Single replacements in an antibody Fv designed against Escherichia coli YhhH

The target was the uncharacterized E. coli protein YhhH: MSAEFMVICKKILFRNCVIVSLFVFTYNTWAQCNNNIKIMRKYESEGKYTVRNLVKNKAIALELAEIYVKNRYGQDAAEEEKPYEITELTTSWVVEGTIHSDQIAGGVFIIEIGKNDGRILNFGHGK

The starting design was an Fv with heavy-chain (HC) and light-chain (LC) variable domains: VH: QVQLVQSGAEVKKPGASVKVSCKASGYISIFESFNWMRQAPGQGLEWMGWIKVLRGRKTYADKFQGRVTFTLDTSISTAYMELSRLRSDDTAVYYCARDSGFSWSRDRRFIWGQGTLVTVSS VL: DVVMTQSPLSLPVTLGQPASISCRSSQSLVDRFGYNLLHWYLQKPGQSPQLLIYEASNRASGVPDRFSGSGSGTDFTLKISRVEAEDVGVYYCMQALYLPLTFGQGTKLEIK

Structure prediction before any mutation:
């Protein structure tokens, strides 16, 4: 049996495995699709699971505030308005920038960050 | 609708003090500020300064520095302006205004009280 | 202090005709974010001021669309396309970029 014949036989066996794999692949693709749907539905249900105390102290709140301010108002605003002032409320942190000029009416950022999950409750910048 | 109601008209002698109250009709947010303006009879508007609710931080226009004091009583939603050492040229209508636009409104979009006439005469 | 100069100071207008008020600042009112911190107020007779236009060109809630604002930097304009009787009063521009906050002298609009 020549080496070329063995290669042909291997191709035919691969083709038959591919056909069987196509049936198994089609069934596995359908099962994968159903499994992915089940995973998505599980995440929808579990996406409601509660995160608590993620922002447990002032230091974490200040770091988050800087990230959000840099992203929304740019690096220059985030740096110019330091040091930040922070007030603790019952369910949130309020972080506020500072003004270093007595001639500018322009405000500073203020951001309210939820203690439990770090979500932004209020975010703006005075002009 | 949010309203600001100011205290009634006052007549004062030179050298006295006046304290004008400004009551908000609802809850005042920690994100708000209260501004004070005045308008002499037949004249334009003049900004006197502001007080922020969050920490009670005050900024006074230089002209009034040392004579004016802003305070807040958040338990009754009321801002106060006290002007001391009154002169005849302090005769004006005094307005409070709240900047209710913290959310995405960050631009001194004032909602004004009805005004308080203060007359300074000997 | 930033000086706000309005023109004209007195503006008699025939009912139904357009009106235009100019406001010029001694310094640019463009902030570091590109906003023009210039606002227009109307003080009707016997009333406190009310906001008409914020940030040069945006109408405040409840303001009729016959009011429009334009301009940038140091030169700003308030226009009323067709003046109505209720438009009578004194119009003020105010700058909100520099301390102290300062107002123009006012433009008294009257019906002829």
């Amino acid at each position: 049996m020549s080496a070329e014949f063995m290669v042909i036989c291997k191709k035919i066996l691969f083709r038959n495995c591919v056909i069987v794999s196509l049936f198994v692949f089609t069934y596995n693709t359908w099962a994968q699709c159903n499994n992915n749907i089940k995973i998505m539905r599980k995440y929808e249900s579990e996406g409601k699971y509660t995160v608590r105390n993620l922002v447990k102290n002032k230091a974490i709140a200040l770091e988050l505030a800087e990230i959000y301010v840099k992203n929304r108002y740019g690096q220059d605003a985030a740096e110019e308005e330091k040091p930040y002032e922070i007030t603790e409320l019952t369910t949130s942190w309020v972080v506020e920038g500072t003004i270093h000029s007595d001639q500018i009416a322009g405000g500073v950022f203020i951001i309210e960050i939820g203690k439990n999950d770090g979500r932004i409750l209020n975010f703006g910048h005075g002009k | 609708q949010v309203q600001l109601v100011q205290s009634g008209a006052e007549v004062k002698k030179p050298g006295a003090s006046v304290k004008v109250s400004c009551k908000a009709s609802g809850y005042i947010s920690i994100f708000e500020s209260f501004n004070w303006m005045r308008q002499a009879p037949g004249q334009g508007l003049e900004w006197m300064g502001w007080i922020k609710v969050l920490r009670g931080r005050k900024t006074y226009a230089d002209k009034f520095q040392g004579r004016v004091t802003f305070t807040l009583d958040t338990s009754i939603s009321t801002a106060y302006m006290e002007l001391s050492r009154l002169r005849s040229d302090d005769t004006a209508v005094y307005y409070c205004a709240r900047d209710s636009g913290f959310s995405w409104s960050r631009d001194r979009r004032f909602i004004w009280g009805q005004g308080t006439l203060v007359t300074v005469s000997s | 202090d930033v000086v706000m100069t309005q023109s004209p100071l007195s503006l008699p207008v025939t009912l139904g005709q357009p009106a235009s008020i100019s406001c010029r600042s001694s310094q640019s009112l463009v902030d570091r974010f590109g906003y023009n911190l210039l606002h227009w107020y109307l003080q009707k007779p016997g009333q406190s001021p009310q906001l008409l236009i914020y940030e040069a060109s945006n109408r405040a809630s409840g303001v009729p669309d016959r009011f429009s604002g334009s301009g940038s930097g140091t030169d700003f304009t308030l226009k009323i396309s067709r003046v109505e009787a209720e438009d009578v009063g004194v119009y003020y521009c105010m700058q909100a970029l520099y301390l102290p906050l300062t107002f123009g002298q006012g433009t008294k609009l009257e019906i002829k």

Numbering is sequential along each chain shown. Binder residues carry the prefix HC or LC, and unprefixed residues belong to the target. In the starting model, the HC lay against strands bearing E85, T87, V94, E96, I110, E112 and N122. The LC met the Q103 to A105 loop, the helical residues Y73 and E81, and H125 and K127 at the C-terminal end.

Each step made one replacement in the running best and was compared with it. All structures, and all gains, losses and unchanged outcomes, were estimated by computation rather than measured.

The first step, LC Y98I, replaced a CDR-L3 tyrosine that rested against I104. Predicted affinity was essentially unchanged, and the starting design was retained. The isoleucine only grazed Q103, I104 and A105, suggesting that close packing by the ring contributed little.

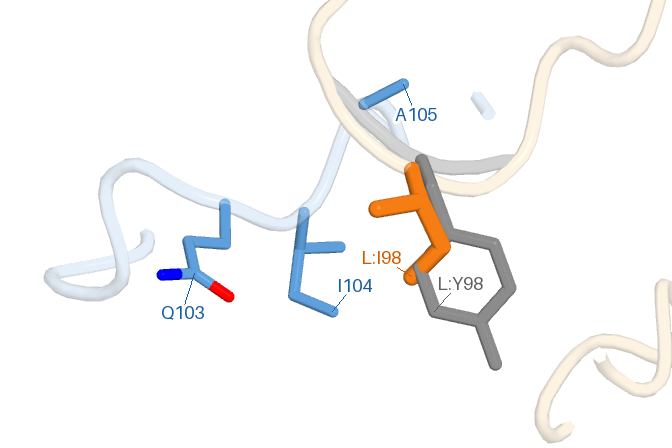
LC Y98I, with the old side chain in gray, the new one in orange and target residues Q103, I104 and A105 in blue. These views use one predicted model apiece and draw its polar contacts as dashes; a bond that most other predictions lack is treated as absent in the text.

HC F31Y added a hydroxyl to a CDR-H1 ring that lay against I110, E112 and N122. The replacement was predicted to stabilize the complex and became the running best. The tyrosine still packed with I110 and N122 and formed hydrogen bonds to E112 and N122. It probably suited this mixed surface by covering the nonpolar part while pairing with the polar side chains.

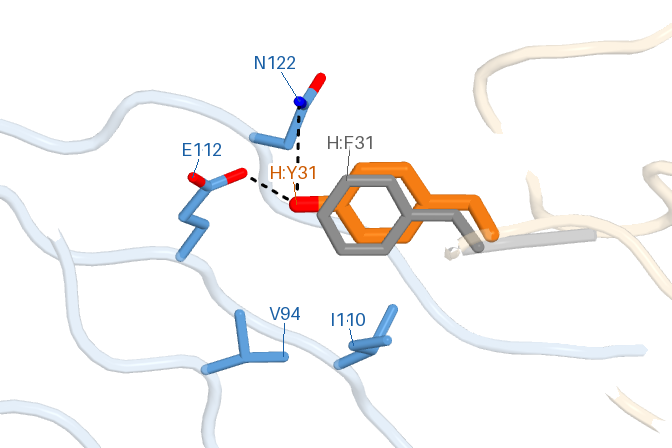
HC F31Y with target residues V94, I110, E112 and N122.

HC F102I altered a CDR-H3 residue then touching I110, H125 and G126. The predicted effect was neutral, so phenylalanine stayed. The isoleucine had no persistent contact, but HC S103 and HC S105 gained hydrogen bonds to G126 and K127, respectively, which may have compensated.

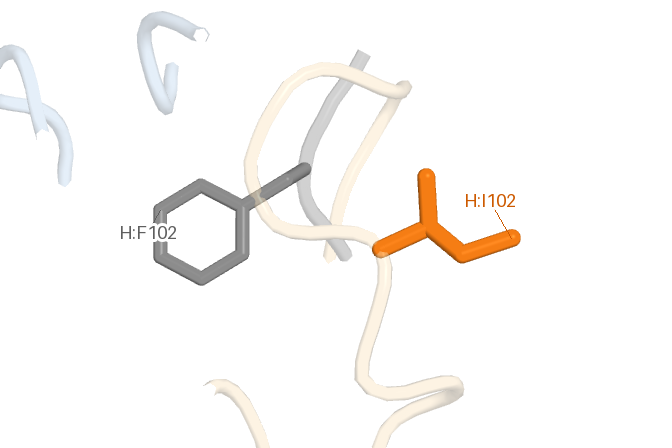
HC F102I, with the old binder overlaid on the new pose and no target residue near enough to draw.

LC L97R replaced a CDR-L3 leucine whose backbone was hydrogen-bonded to those of A105 and G106. Predicted affinity was higher, and the arginine was carried forward. It retained only the A105 bond, while LC R32 and LC F33 gained contacts with G107 and HC S103 packed against H125. As the new side chain had no evident target partner, the benefit may have been indirect.

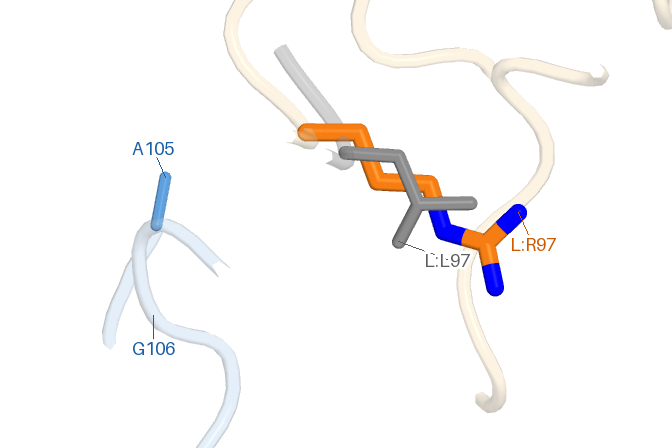
LC L97R beside target residues A105 and G106.

HC Y31K exchanged the tyrosine that packed with I110 and N122 and hydrogen-bonded to E112 and N122. Predicted affinity was far lower, and the replacement was discarded. The lysine still touched I110 and N122 but made neither hydrogen bond, nor a salt bridge to E112. A flexible, charged chain was apparently a poor substitute for the ring and its hydroxyl.

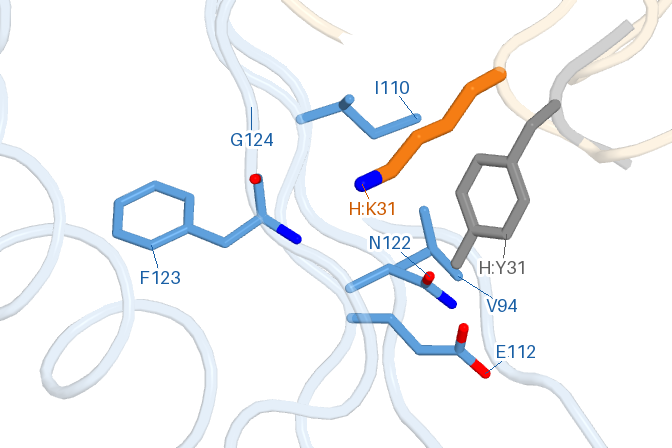
HC Y31K among target residues including I110, E112 and N122.

HC F102N placed a small amide where phenylalanine now contacted only I110. Predicted affinity remained similar, leaving the running best in place. The asparagine found no lasting partner, but HC S103 bonded to N122 and HC R106 formed a salt bridge with E96. CDR-H3 again seemed able to trade one set of contacts for another.

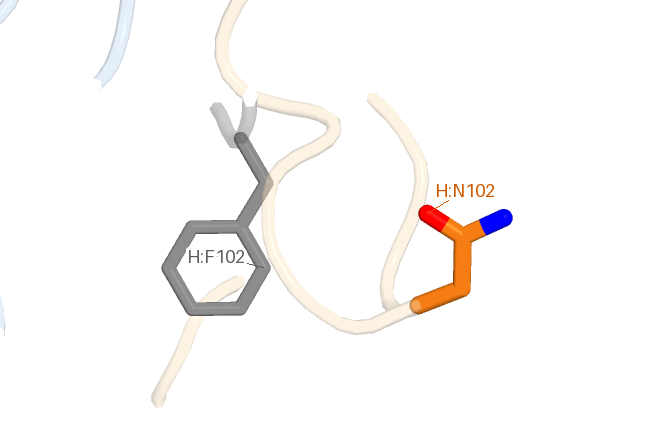
HC F102N, with the old binder superimposed on the new pose and no target residue within drawing range.

In CDR-H2, HC L54N replaced a leucine lying across T87, V94 and E96. No appreciable change in stability was predicted, and leucine was kept. The asparagine hydrogen-bonded to T87 as HC R55 lost its own bond there, and HC I30 packed against L89 and V94. These gains and losses plausibly cancelled.

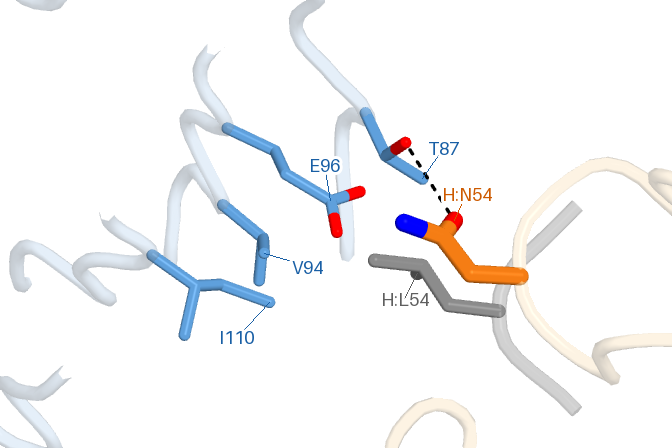
HC L54N with target residues T87, V94, E96 and I110.

HC W104G removed a CDR-H3 indole that leaned on N122. The complex was predicted to be about as stable as before, and the running best stood. Glycine only brushed I110 and N122, while HC S105 bonded to the H125 backbone and HC R106 engaged E96 and K127. Rearrangement of the loop may have offset the missing ring.

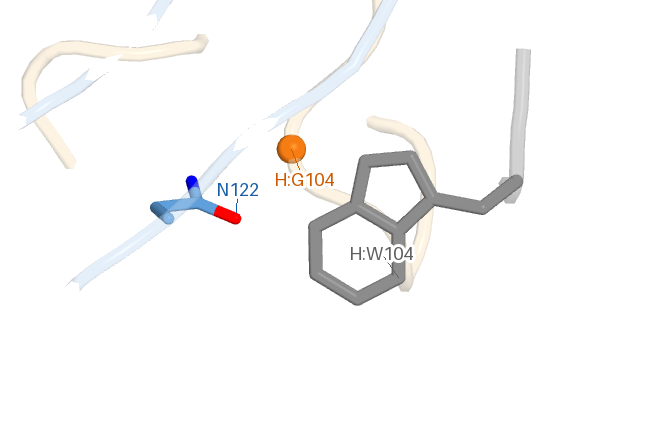
HC W104G near target residue N122, with the old binder overlaid on the new pose.

LC L99H changed a CDR-L3 leucine that packed with I104 and A105 and shared a backbone hydrogen bond with Q103. Predicted affinity was probably lower, and the change was not adopted. Histidine preserved the Q103 bond and the A105 contact but lost I104, and HC W50 also lost A105. The more polar ring may have fitted this nonpolar stretch less well.

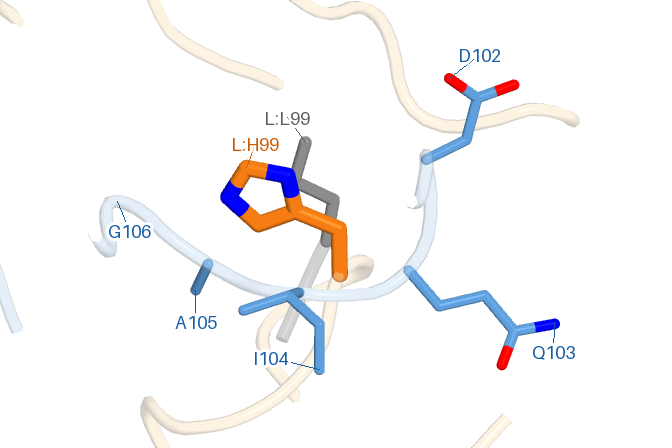
LC L99H beside the target loop from D102 to G106.

LC L101W enlarged a CDR-L3 residue that scarcely reached A105. This left predicted affinity about level and was not carried forward. The tryptophan packed against A105, but LC L99 lost its contact with I104, so the added bulk seemed only to redistribute packing along the loop.

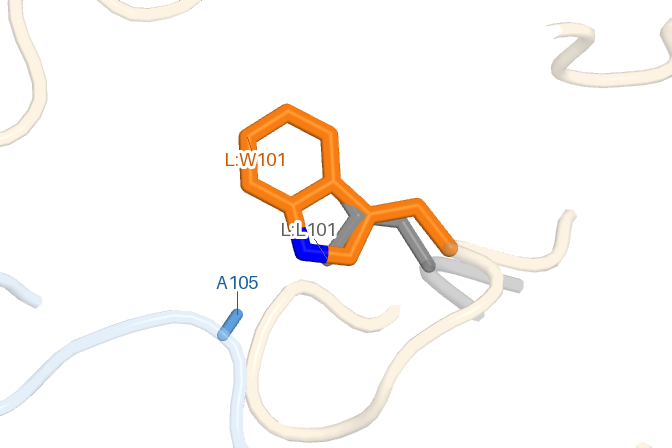
LC L101W with target residue A105.

In CDR-L1, LC R32P replaced an arginine that formed a salt bridge with E81 and a hydrogen bond to the G107 backbone. It was predicted to destabilize the complex and was set aside. Proline made no sustained contact, and neighbouring LC F33 lost its packing with G107. The lost polar contacts were a likely cause, perhaps along with proline's restricted backbone.

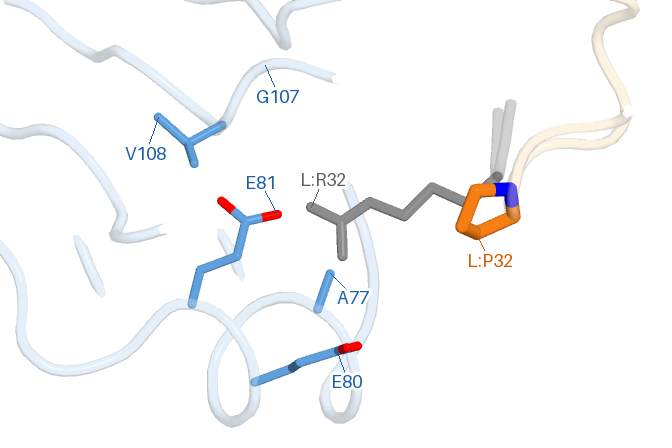
LC R32P with target residues A77, E80, E81, G107 and V108.

LC Y35L substituted a CDR-L1 tyrosine then resting on H125. Predicted affinity hardly moved, and tyrosine was retained. The leucine packed against K127 instead, and HC F102 took up contact with H125, suggesting that this end of the target could be covered in more than one way.

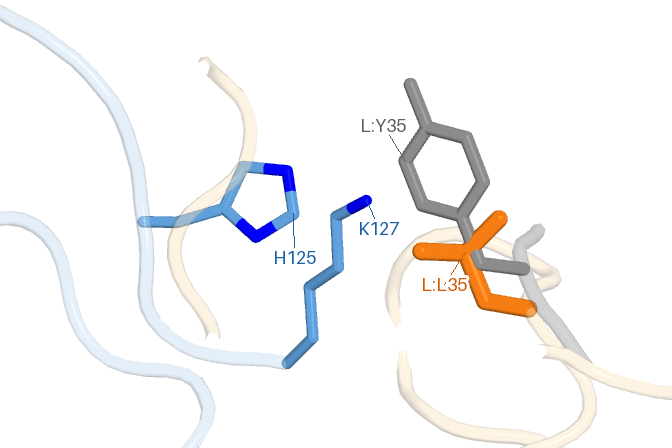
LC Y35L near target residues H125 and K127.

LC R32Y put an aromatic ring in place of the arginine bonded to E81 and the G107 backbone. Predicted affinity was lower, so arginine remained. The tyrosine made only glancing contact with D76, A77 and E80. Although its hydroxyl could donate a hydrogen bond, the rigid ring apparently did not position it to reach G107.

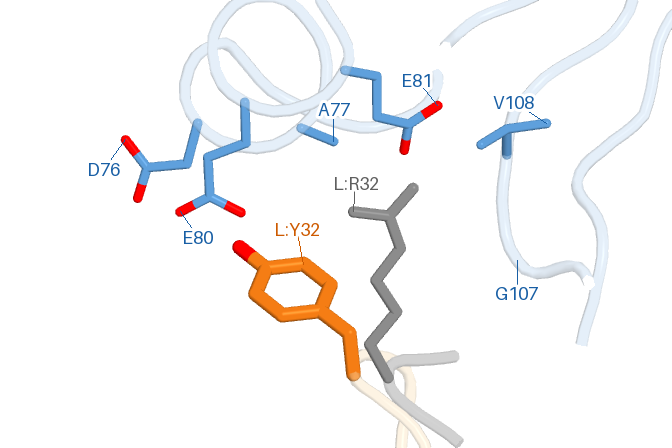
LC R32Y among target residues including D76, A77, E80, E81 and G107.

LC R97T shortened a residue whose only contact was a backbone hydrogen bond with A105. The replacement was predicted to stabilize the complex slightly and became the running best. Threonine preserved that bond, and LC R32 gained packing against G107. The small benefit may have come from a subtle settling of the adjacent loops.

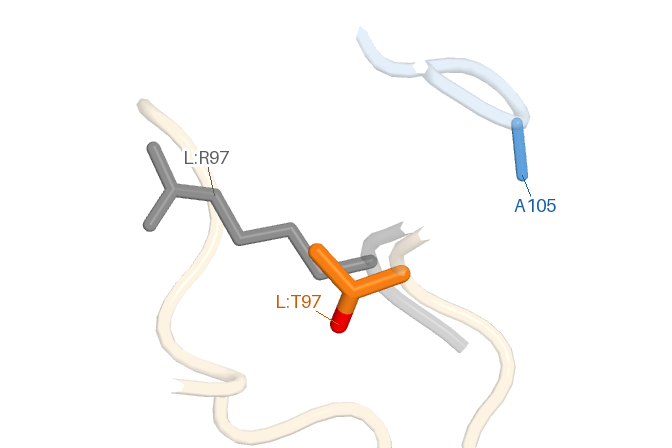
LC R97T beside target residue A105.

HC S103Y replaced a CDR-H3 serine that packed against H125 and bonded to its backbone through both main chain and hydroxyl. It was predicted to destabilize the complex greatly and was rejected. The tyrosine lay against I110 instead, and the pose shifted, with loss of the bond from HC G101 to K127 and the packing of HC W50 on A105. There was probably no room for a large ring where the two backbones ran so close.

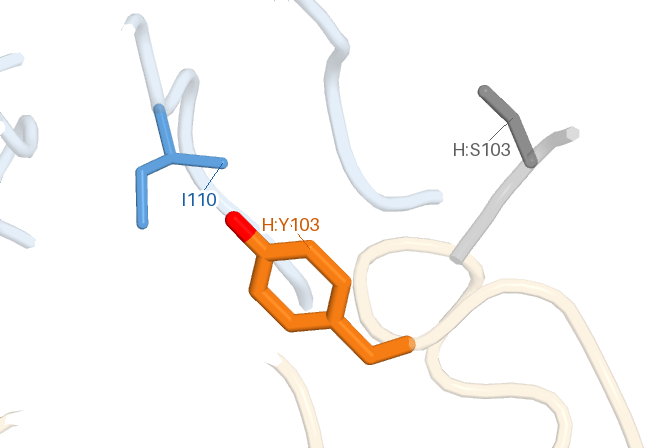
HC S103Y near target residue I110, with the old binder superimposed on the new pose.

LC T97A trimmed the threonine whose backbone bonded to A105. Predicted affinity fell, and threonine was kept. Alanine made the same bond, so the local contacts did not explain the result. Farther away, HC Y31 lost packing with E112 and HC G101 lost its bond to K127, possibly reflecting an indirect effect.

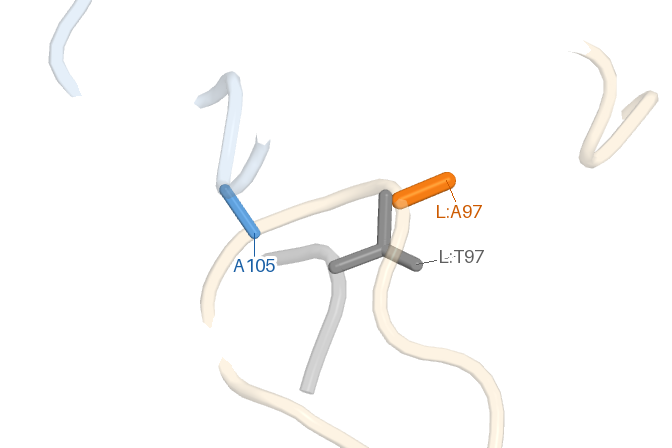
LC T97A with target residue A105.

LC R32N exchanged the arginine that paired with E81 and both packed against G107 and bonded to its backbone. Predicted affinity was comparable, and the running best was unchanged. Asparagine gave up the salt bridge but kept both G107 contacts. Taken with the proline and tyrosine results, this suggested that the G107 hydrogen bond mattered more than the charge.

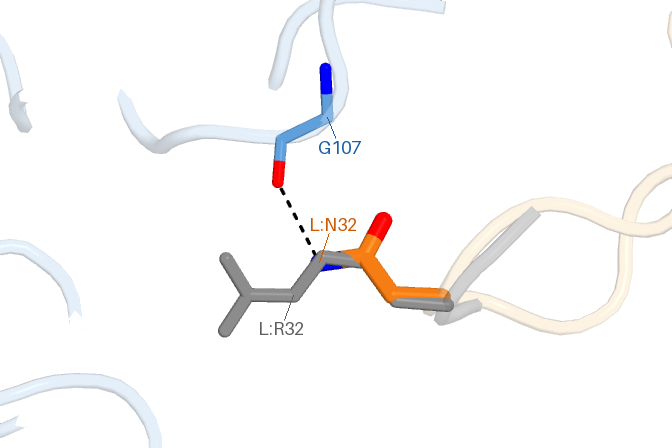
LC R32N beside target residue G107, with the old binder overlaid on the new pose.

LC A96F added a ring to a CDR-L3 alanine in marginal contact with A105. Neither a clear gain nor a clear loss of stability was predicted, and alanine stayed. The phenylalanine packed with A105 and K127, but HC R55 lost its salt bridge to E85 and HC R106 approached the like-charged K127, which may have offset the new packing.

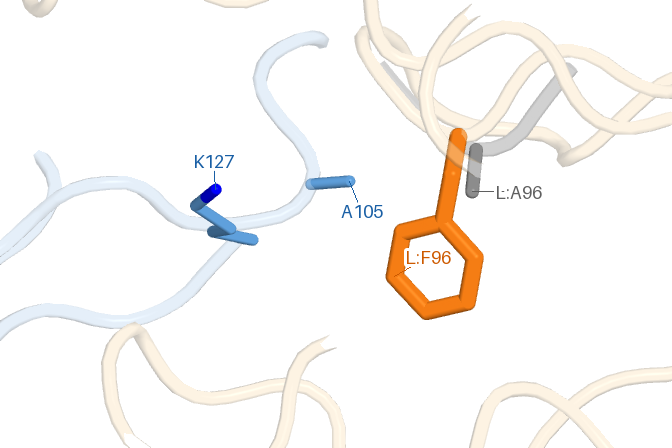
LC A96F with target residues A105 and K127.

LC T97M introduced a longer, nonpolar side chain at the position backbone-bonded to A105. This was predicted to destabilize the complex and was not retained. Methionine kept that bond and added one to the G106 backbone, while HC S103 lost its packing and side-chain bond with H125. Leucine, alanine and methionine had each fared worse than a polar residue here, suggesting a preference for polarity that the direct contacts did not explain.

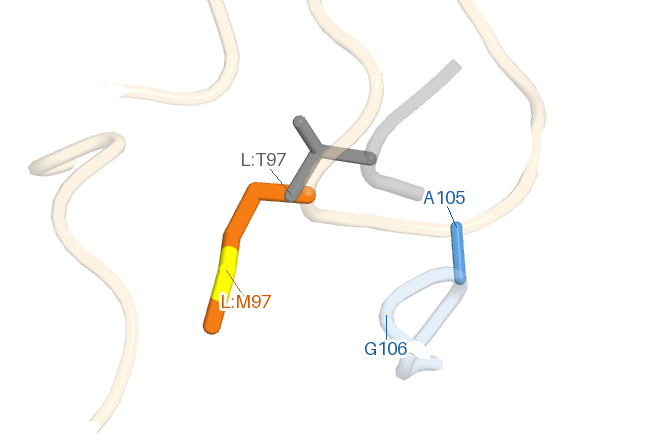
LC T97M beside target residues A105 and G106.

The best design overall carried HC F31Y and LC L97T, the latter reached by way of arginine, and its predicted affinity was far higher than that of the start. Its interface was modelled with confidence, and its sequence was: VH: QVQLVQSGAEVKKPGASVKVSCKASGYISIYESFNWMRQAPGQGLEWMGWIKVLRGRKTYADKFQGRVTFTLDTSISTAYMELSRLRSDDTAVYYCARDSGFSWSRDRRFIWGQGTLVTVSS VL: DVVMTQSPLSLPVTLGQPASISCRSSQSLVDRFGYNLLHWYLQKPGQSPQLLIYEASNRASGVPDRFSGSGSGTDFTLKISRVEAEDVGVYYCMQATYLPLTFGQGTKLEIK

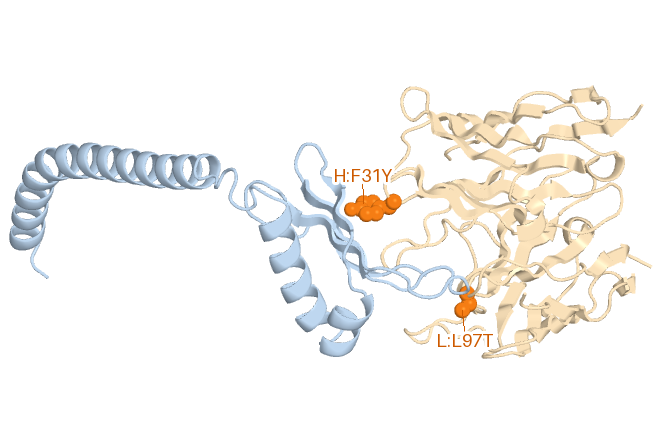
The final complex, with the target in pale blue, the binder in pale orange and side chains that differ from the start as orange spheres.

Against this target, the predictions favored a tyrosine at HC 31, covering I110 and hydrogen-bonding to E112 and N122, and a small residue such as serine at HC 103, beside the H125 backbone. At LC 32 they favored a donor able to reach the G107 backbone, either arginine or asparagine. Along the Q103 to A105 loop, held by backbone hydrogen bonds from CDR-L3, they favored a polar residue at LC 97, with threonine slightly ahead of arginine, and probably a nonpolar leucine at LC 99. Salt bridges from HC R55 to E85 and E96, HC R57 to E85 and LC E55 to K127 also featured in the modelled interface, but those positions were not varied.

The predictions disfavored lysine at HC 31, a bulky tyrosine at HC 103, proline or tyrosine at LC 32, alanine or methionine at LC 97 and, less certainly, histidine at LC 99. HC 54, HC 102, HC 104, LC 35 and LC 98 each tolerated the single replacements tried, and larger rings at LC 96 or LC 101 added local packing without raising predicted affinity.